Reading a nanobody's contacts on an archaeal tRNA sulfurtransferase, edit by edit

The target here is tRNA s(4)U8 sulfurtransferase from a member of the Euryarchaeota, possibly just one domain of it. The binder is a nanobody of 118 residues. Numbering is sequential along each chain as shown, so the nanobody numbers are not Kabat or IMGT numbers.

Target sequence: MFWAHIKLFKSILIPFIMEQMKEFLLVTTPTARQFDGIWEVEWALEGEIFEIKKTKFKGVLLVKCKNAKKAANMLRDYETSAIHRVLPFDRYINTDMNLITVEATDVALPKIFKSDTFAVRCKKRGKANFKSQDIEREIGAKIVEATGAKVNLEDPDIKVIIQVIDKKTGISVLKREEIIRKDVLEEDADSF
Starting nanobody: EVQLVESGGGLVQPGGSLRLSCAASDYTLSDFPVGWYRQAPGKGREFVAAILTGGITFYADSVKGRFTISRDNSKNTVYLQMNSLRAEDTAVYYCAAGGDSYGDKEYWGQGTQVTVSS

Predicted starting complex, target first:
């Protein structure tokens, strides 16, 4: 018996079907519960075509799939215990400050209007040659210049989220209600 | 070398019960998610139940309320108590455990047959 893993089963699909997996989402877990999170993703996405990739950062997973927003919503709706965040990417590109600035602005412009407020948030993992604050400021300035929208760091209508994962970067532009945060659950003998 | 060995399968009448065991060698089951999957002839493998590192359990909708997964860490063994068995539960049942911290490798047992027939 050889096909013991859902991931392996999906990897034997016809190559052209696998090339339709062009989108990515980020899943985060506690570092000690990464495998629990992998299994929860597999259960939540049963019936979908996807591939889970562990990054070199423990508790940071990438899910390659056909439709990142659909997969993210399936994860939001599924009861999980080991997943903190689920973040569908609009873009997944090489890490480069100029490229990130261009791509993030391009994604934001059709989504952010003058009446909106927004914030840019960058989480950097690895040794990229720029500071998170510098790229946040640069993208923010470009968006203000292009749209006239105002920055609100505390409670924006729209977040421009930059996830630098060493040599690759995910970009998401999401409304407040599209942000997915999940509860990490623990079962402890001393839960009282 | 990691080995997972399932036992406890057999022939049982509808409405009956069986308890499956998955014992591990060279692998601490409590450090990883452990679960049961099943495969009927001509069908794909499907999830049945799992117990996560924190002791939280999950079940497929088709077995909720009938099956119970549990773990005895002192014996390095995971159990699947199967009650109110139905013909559609007939399958080879496999124990699976998560891989190492940096690998994609998962470990699987050889399977144990469960047959529900009058």
């Amino acid at each position: 018996m050889f096909w013991a893993h859902i991931k392996l089963f999906k990897s034997i699909l016809i190559p052209f079907i696998m090339e339709q997996m062009k989108e990515f989402l980020l899943v985060t877990t506690p570092t000690a519960r990464q495998f629990d999170g992998i299994w929860e993703v597999e259960w939540a996405l049963e019936g979908e075509i996807f591939e889970i990739k562990k990054t070199k950062f423990k508790g940071v997973l990438l899910v390659k799939c056909k439709n990142a927003k659909k997969a993210a919503n399936m994860l939001r709706d599924y009861e999980t215990s080991a997943i903190h965040r689920v973040l569908p990417f609009d873009r997944y590109i090489n890490t480069d400050m100029n490229l990130i600035t261009v791509e993030a602005t391009d994604v934001a412009l059709p989504k952010i209007f003058k009446s909106d407020t927004f914030a840019v948030r960058c989480k950097k993992r690895g040794k990229a040659n720029f500071k998170s604050q510098d790229i946040e400021r640069e993208i923010g300035a470009k968006i203000v210049e292009a749209t006239g929208a105002k920055v609100n760091l505390e409670d924006p209508d729209i977040k421009v989220i930059i996830q630098v994962i060493d040599k690759k970067t995910g970009i998401s532009v999401l409304k407040r209600e599209e942000i997915i945060r999940k509860d990490v659950l623990e079962e402890d003998a001393d839960s009282f | 070398e990691v080995q997972l060995v399932e036992s406890g399968g057999g022939l049982v009448q509808p409405g009956g019960s069986l308890r499956l065991s998955c014992a591990a060698s060279d692998y601490t089951l409590s450090d990883f998610p452990v679960g049961w999957y099943r495969q009927a002839p001509g069908k794909g493998r499907e999830f049945v139940a799992a117990i996560l590192t924190g002791g939280i359990t999950f079940y497929a909708d088709s077995v909720k309320g009938r099956f119970t997964i549990s773990r005895d860490n002192s014996k390095n063994t995971v159990y699947l108590q199967m009650n109110s068995l139905r013909a559609e539960d007939t399958a080879v049942y496999y124990c699976a455990a998560g891989g190492d911290s940096y690998g994609d490798k998962e470990y699987w047992g050889q399977g144990t047959q469960v047959t529900v027939s009058s």

No one has measured binding here: the structures and the outcomes below all come from a structure prediction model.

In the starting model, the nanobody sits against a target helix that carries Phe35, Asp36, Trp39, Glu40 and Trp43. From CDR1, binder Phe32 and Pro33 rest on target Phe35, and Pro33 also reaches Trp39. From CDR2, Ala50, Leu52 and Phe58 lie against Trp43, Thr53 hydrogen-bonds to Asp36, and Ile56 reaches a loop containing Ser81 and Leu185 to Glu187. In CDR3, Asp104 forms salt bridges with target Lys7 and Lys54. The site is therefore greasy and aromatic in the middle, with charges of both signs around it.

The first variant carries two CDR3 edits, glycine 98 to proline and tyrosine 102 to valine. In the parent sequence, here the starting design, Gly98 only grazes target Trp39 and Tyr102 has no steady contact with the target. Variant against parent: predicted better, by a large margin, so both edits are carried forward. The binder shifts on the target. Pro98 now lies against Phe35 and Trp39, while Val102 settles among Gln34, Phe35, Ile38, Lys54 and Leu61. The likely reason is extra nonpolar contact, though the two edits can't be separated here.

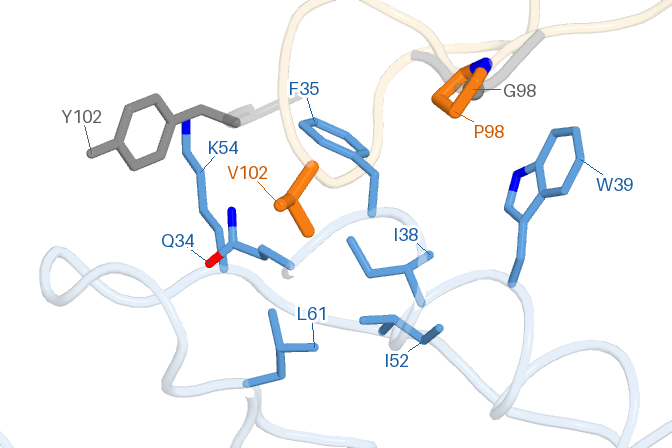
Glycine 98 to proline and tyrosine 102 to valine, with the old binder (gray side chains) laid onto the new pose (orange) and target residues Gln34, Phe35, Ile38, Trp39, Ile52, Lys54 and Leu61 in blue. In every panel, a dashed line is a polar contact in that particular model; the text counts only contacts that most of the models share.

Next comes a CDR2 edit, phenylalanine 58 to arginine. Phe58 lies flat-out on hydrophobic ground, touching target Trp43. With the edit, the complex is predicted to form more readily, and Arg58 joins the parent sequence. Arginine still touches Trp43, so the listed contacts alone don't explain the gain. One plausible inference is charge: target Glu40 and Glu79 are nearby, and arginine brings a positive charge that phenylalanine lacks.

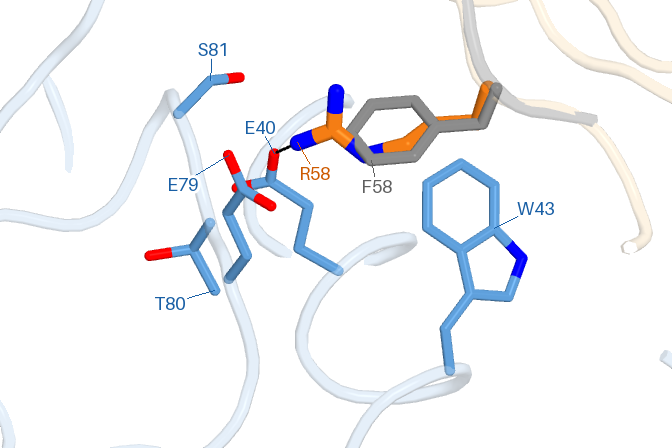
Phenylalanine 58 to arginine, shown with target residues Glu40, Trp43, Glu79, Thr80 and Ser81.

The next variant changes two neighbors in CDR2, threonine 53 to leucine and glycine 54 to proline. Thr53 hydrogen-bonds to target Asp36 through both its backbone and its side chain; Gly54 makes only marginal contact with Arg33, Asp36 and Glu187. My guess, going by the prediction, is that the pair strengthens binding, and both edits are kept. Leu53 gives up the side-chain hydrogen bond but keeps the backbone one, and it now touches Arg33 as well as Asp36. Pro54 rests on Arg33 and Glu186. The broader contact probably outweighs the lost hydrogen bond, but the credit belongs to the pair.

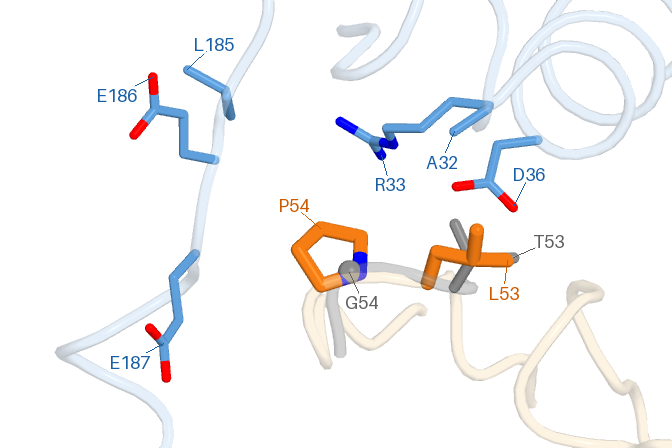
Threonine 53 to leucine and glycine 54 to proline, shown with target residues Ala32, Arg33, Asp36, Leu185, Glu186 and Glu187.

Now proline 33 to arginine in CDR1, together with arginine 58 to methionine in CDR2. In the parent sequence, Pro33 touches target Phe35, Asp36 and Trp39, while Arg58 lies on Trp43 and hydrogen-bonds to Tyr78. The prediction is that this variant may be far less potent at binding the target, so the parent stays as it was. Arg33 does gain a salt bridge with Asp36, and Met58 touches Trp43, Glu79, Thr80 and Ser81. But binder Phe32 loses Phe35, and Leu53 loses its packing on Arg33 and Asp36. A new salt bridge seems not to pay for that disruption, though either edit could be the main culprit.

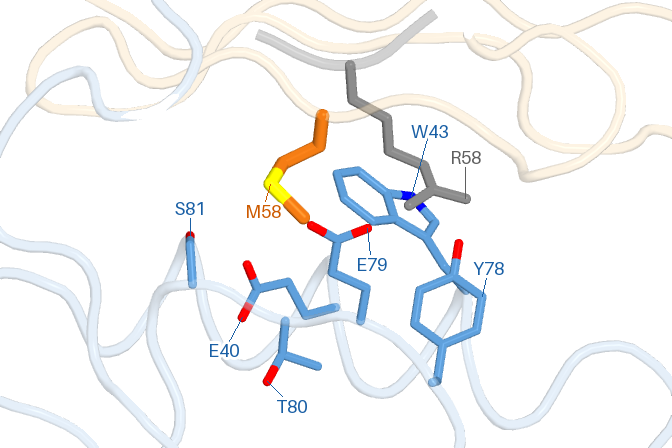
Arginine 58 to methionine, shown with target residues Glu40, Trp43, Tyr78, Glu79, Thr80 and Ser81.

The next variant pairs valine 34 to isoleucine in CDR1 with leucine 53 to valine in CDR2. Val34 barely reaches target Trp39; Leu53 touches Arg33 and Asp36 and holds its backbone hydrogen bond to Asp36. By the model's reckoning, this variant is about as good a binder as the parent sequence, which is left unchanged. Ile34 remains at the margin. Val53 keeps Asp36, including the backbone hydrogen bond, but loses Arg33. Both swaps exchange one nonpolar side chain for another, which probably explains the small effect.

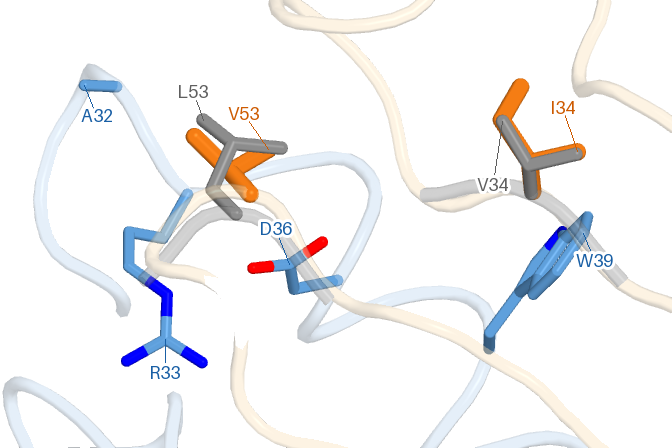
Leucine 53 to valine and valine 34 to isoleucine, shown with target residues Ala32, Arg33, Asp36 and Trp39.

Proline 33 to leucine comes together with valine 102 to serine. Pro33 has the three contacts described above, and Val102 sits against target Phe35, Ile38, Lys54 and Leu61. Variant against parent: predicted worse, and by a lot; neither edit is kept. Leu33 still touches Phe35 and Trp39 but not Asp36, while Ser102 has little left beyond a slight brush with Lys54. Serine is small and polar, a poor replacement for valine in a nonpolar pocket, and that may be part of the loss. How much comes from Leu33 is unclear.

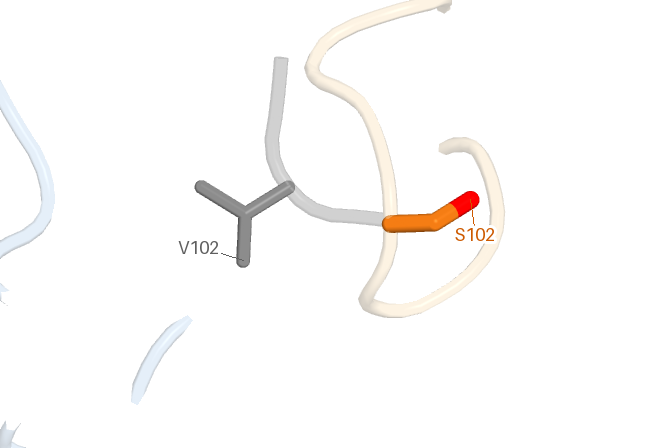
Valine 102 to serine, with the old binder laid onto the new pose; no target residue is close enough to be drawn.

Glutamate 106 to glycine is a single CDR3 edit. Glu106 hydrogen-bonds to target Trp39, but it also sits near Glu42, which has the same negative charge. The complex is predicted to form about as readily as before, and the parent sequence keeps Glu106. Gly106 has no steady contact with the target. A plausible reading is that losing the hydrogen bond is offset by removing the repulsion between like charges.

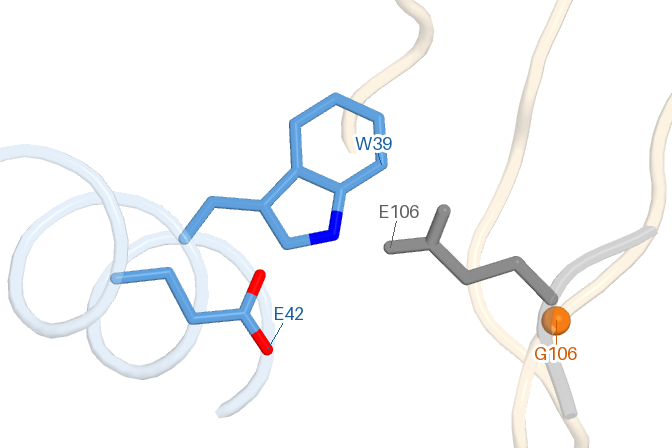
Glutamate 106 to glycine, shown with target residues Trp39 and Glu42.

Isoleucine 56 to valine trims one carbon from a CDR2 side chain that touches target Ser81, Leu185, Glu187 and Asp188. My guess from the prediction is that the edit leaves binding essentially unchanged; the parent stays with isoleucine. Val56 retains only Ser81 from that list. The missing contacts would suggest a cost, yet none is predicted, so they may contribute little.

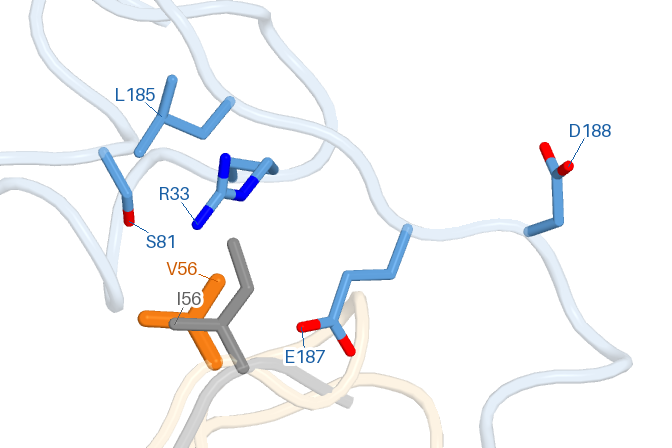
Isoleucine 56 to valine, shown with target residues Arg33, Ser81, Leu185, Glu187 and Asp188.

Back in CDR3, proline 98 to glutamate replaces a residue resting on target Phe35 and Trp39. This variant may be much less potent at binding the target, according to the model, and Pro98 stays. Glu98 still touches both aromatics and even gains a hydrogen bond to Trp39. However, it places a negative charge near target Glu42, and Val102 loses Phe35 and Ile38. Charge repulsion in a largely nonpolar patch is the likely problem.

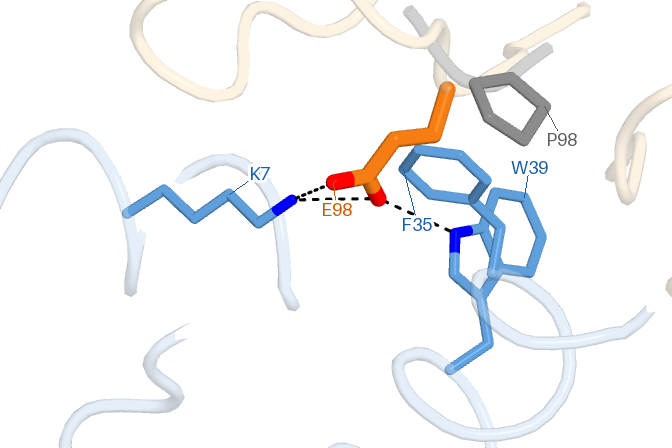
Proline 98 to glutamate, shown with target residues Lys7, Phe35 and Trp39.

Arginine 58 to tyrosine is then combined with valine 102 to tyrosine. Arg58 has Trp43 and the hydrogen bond to target Tyr78; Val102 has its nonpolar pocket. By the model's reckoning, the double variant is a weaker binder than the parent sequence, so both edits are dropped. Tyr58 keeps Trp43 and hydrogen-bonds to Glu40 instead, but Tyr102 has no steady contact with the target. The bulkier, more polar tyrosine probably fits the valine's place poorly, though the change at 58 may contribute too.

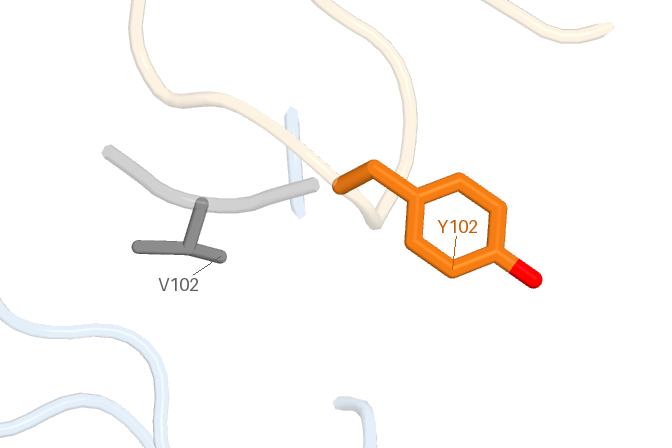
Valine 102 to tyrosine, with the old binder laid onto the new pose; no target residue is close enough to be drawn.

Aspartate 100 to glutamate lengthens a CDR3 side chain by one carbon and keeps its charge. Asp100 is at the edge of things, just grazing target Phe35. Variant against parent: predicted equivalent, and the parent sequence is unchanged. Glu100 grazes Phe35 in the same way. With the same charge and so little contact to lose, a small effect makes sense.

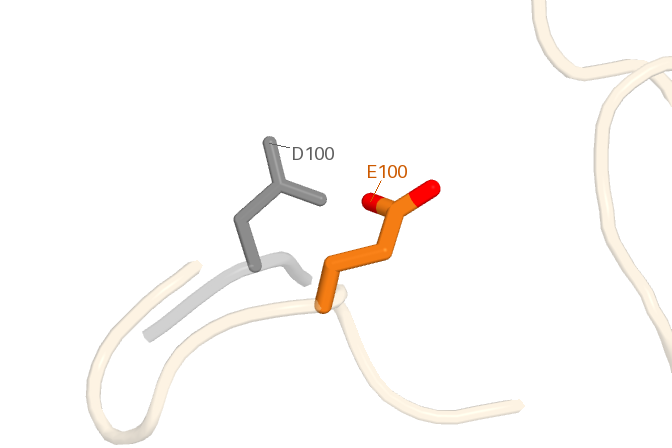
Aspartate 100 to glutamate; no target residue is close enough to be drawn.

Glycine 35 to proline falls in CDR1, where Gly35 only just meets target Trp39. The complex is predicted to form far less readily, and glycine is retained. Pro35 actually gains contact with Trp39, and binder Tyr37 now touches Trp39 and hydrogen-bonds to Trp43. Meanwhile Ala50 and Pro98 both lose Trp39, and Val102 loses Phe35. The added bulk likely displaces neighbors that were already well placed.

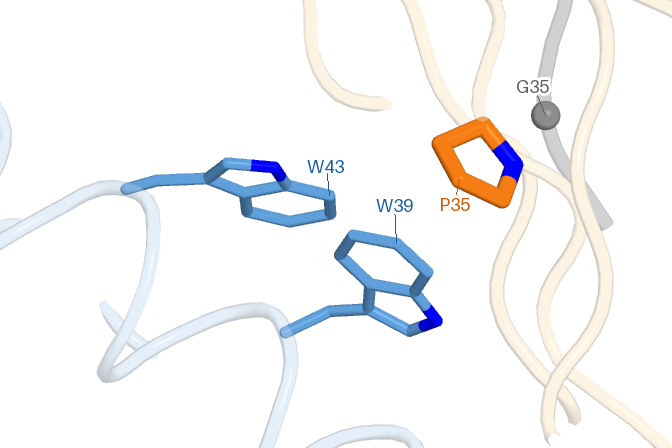
Glycine 35 to proline, shown with target residues Trp39 and Trp43.

Proline 33 to lysine is paired with valine 102 to phenylalanine. The parent residues are the same two seen before: Pro33 on target Phe35, Asp36 and Trp39, and Val102 on Phe35, Ile38, Lys54 and Leu61. My guess, following the prediction, is that the pair weakens binding severely; the parent sequence stands. The model doesn't settle on a trustworthy placement for this variant, so there are no new contacts to interpret, nor any way to divide the blame.

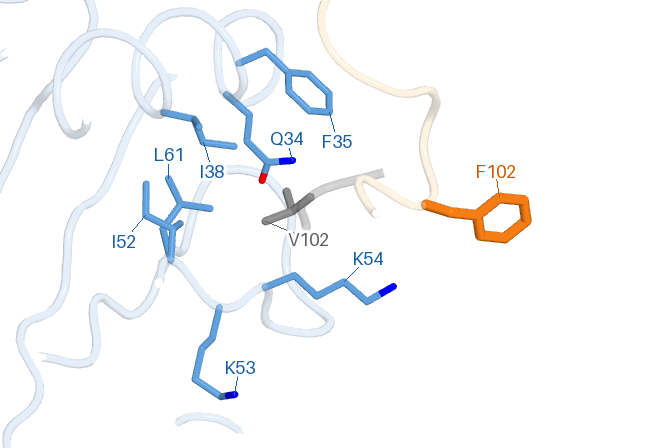
Valine 102 to phenylalanine, with the variant laid onto the earlier design's pose and target residues Gln34, Phe35, Ile38, Ile52, Lys53, Lys54 and Leu61 drawn.

Proline 54 to asparagine in CDR2 joins aspartate 100 to alanine in CDR3. Pro54 rests on target Arg33 and Glu186, and Asp100 still only grazes Phe35. The pair may render the binder less potent than the parent sequence, the model suggests, and is not adopted. Asn54 keeps both contacts and adds hydrogen bonds to Arg33 and Ser81; Ala100 changes little locally. Yet Leu53 loses Arg33 and Ile56 loses Glu187. The new hydrogen bonds apparently don't compensate, but the contacts don't show which edit matters more.

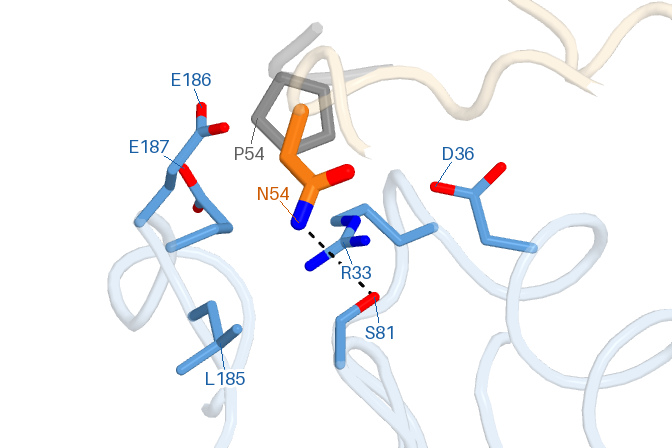
Proline 54 to asparagine, shown with target residues Arg33, Asp36, Ser81, Leu185, Glu186 and Glu187.

Proline 33 to alanine tests this CDR1 position alone, again starting from a proline that touches target Phe35, Asp36 and Trp39. By the model's reckoning, the alanine variant is a much weaker binder than the parent sequence, and Pro33 remains. Ala33 reaches only Trp39. Elsewhere, Ala50 loses Trp39, Leu53 loses Arg33 and Val102 loses Phe35, despite new contacts from Tyr37, Leu52 and Thr57. The smaller side chain probably leaves the aromatic patch underfilled.

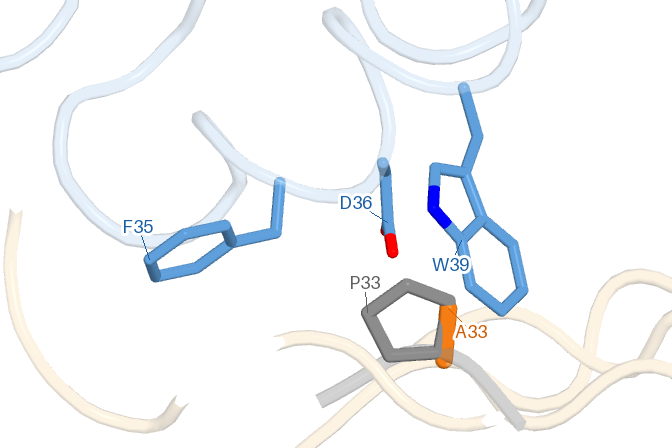
Proline 33 to alanine, shown with target residues Phe35, Asp36 and Trp39.

Arginine 58 to phenylalanine restores the starting residue within the improved background. Arg58 touches target Trp43 and hydrogen-bonds to Tyr78. Variant against parent: predicted worse, so arginine stays. Phe58 touches Trp43 and Ser81 but cannot replace the side-chain hydrogen bond, and Leu53, Pro54 and Ile56 each lose a contact. Losing arginine's polar, charged end is the likely reason.

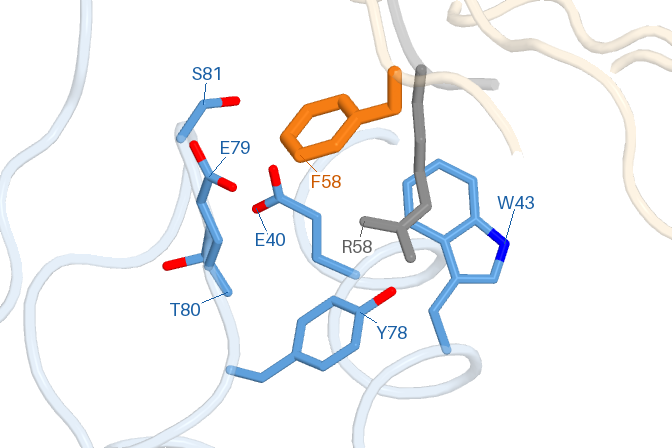
Arginine 58 to phenylalanine, shown with target residues Glu40, Trp43, Tyr78, Glu79, Thr80 and Ser81.

The best design overall is therefore the parent sequence with proline 98, valine 102, arginine 58, leucine 53 and proline 54, predicted to be far better than the start.

Final nanobody: EVQLVESGGGLVQPGGSLRLSCAASDYTLSDFPVGWYRQAPGKGREFVAAILLPGITRYADSVKGRFTISRDNSKNTVYLQMNSLRAEDTAVYYCAAPGDSVGDKEYWGQGTQVTVSS

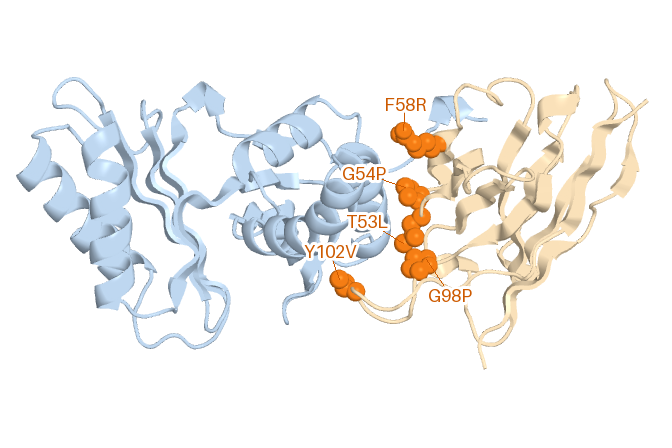
The whole final complex, with the target in pale blue, the binder in pale orange, and the side chains that differ from the start as orange spheres.

So what does this target want from a binder? The predictions favor compact, nonpolar side chains over the helix around Phe35 and Trp39. Proline at 33 is the clearest case: alanine alone is much worse, and arginine, leucine and lysine each appear in much worse pairs. Proline also suits 98, where glutamate alone is costly. Valine is favored at 102; serine, tyrosine and phenylalanine all do worse there, but always alongside another edit. Keep glycine at 35, since proline disturbs its surroundings.

At 58, near Trp43 and Tyr78, the predictions favor arginine, which can lie against an aromatic ring and still offer polarity and positive charge. Phenylalanine is the clean comparison; methionine and tyrosine were tested only in pairs. At 53, leucine works and valine seems to serve about as well, with the backbone hydrogen bond to Asp36 kept in both. Proline at 54 looks useful, but its evidence comes only from paired edits.

Other positions are more forgiving: valine at 56, glutamate at 100 and glycine at 106 change little. What to avoid is negative charge near Glu42 at position 98, polar or bulky replacements in the Val102 pocket, and trading a well-packed center for one new hydrogen bond or salt bridge.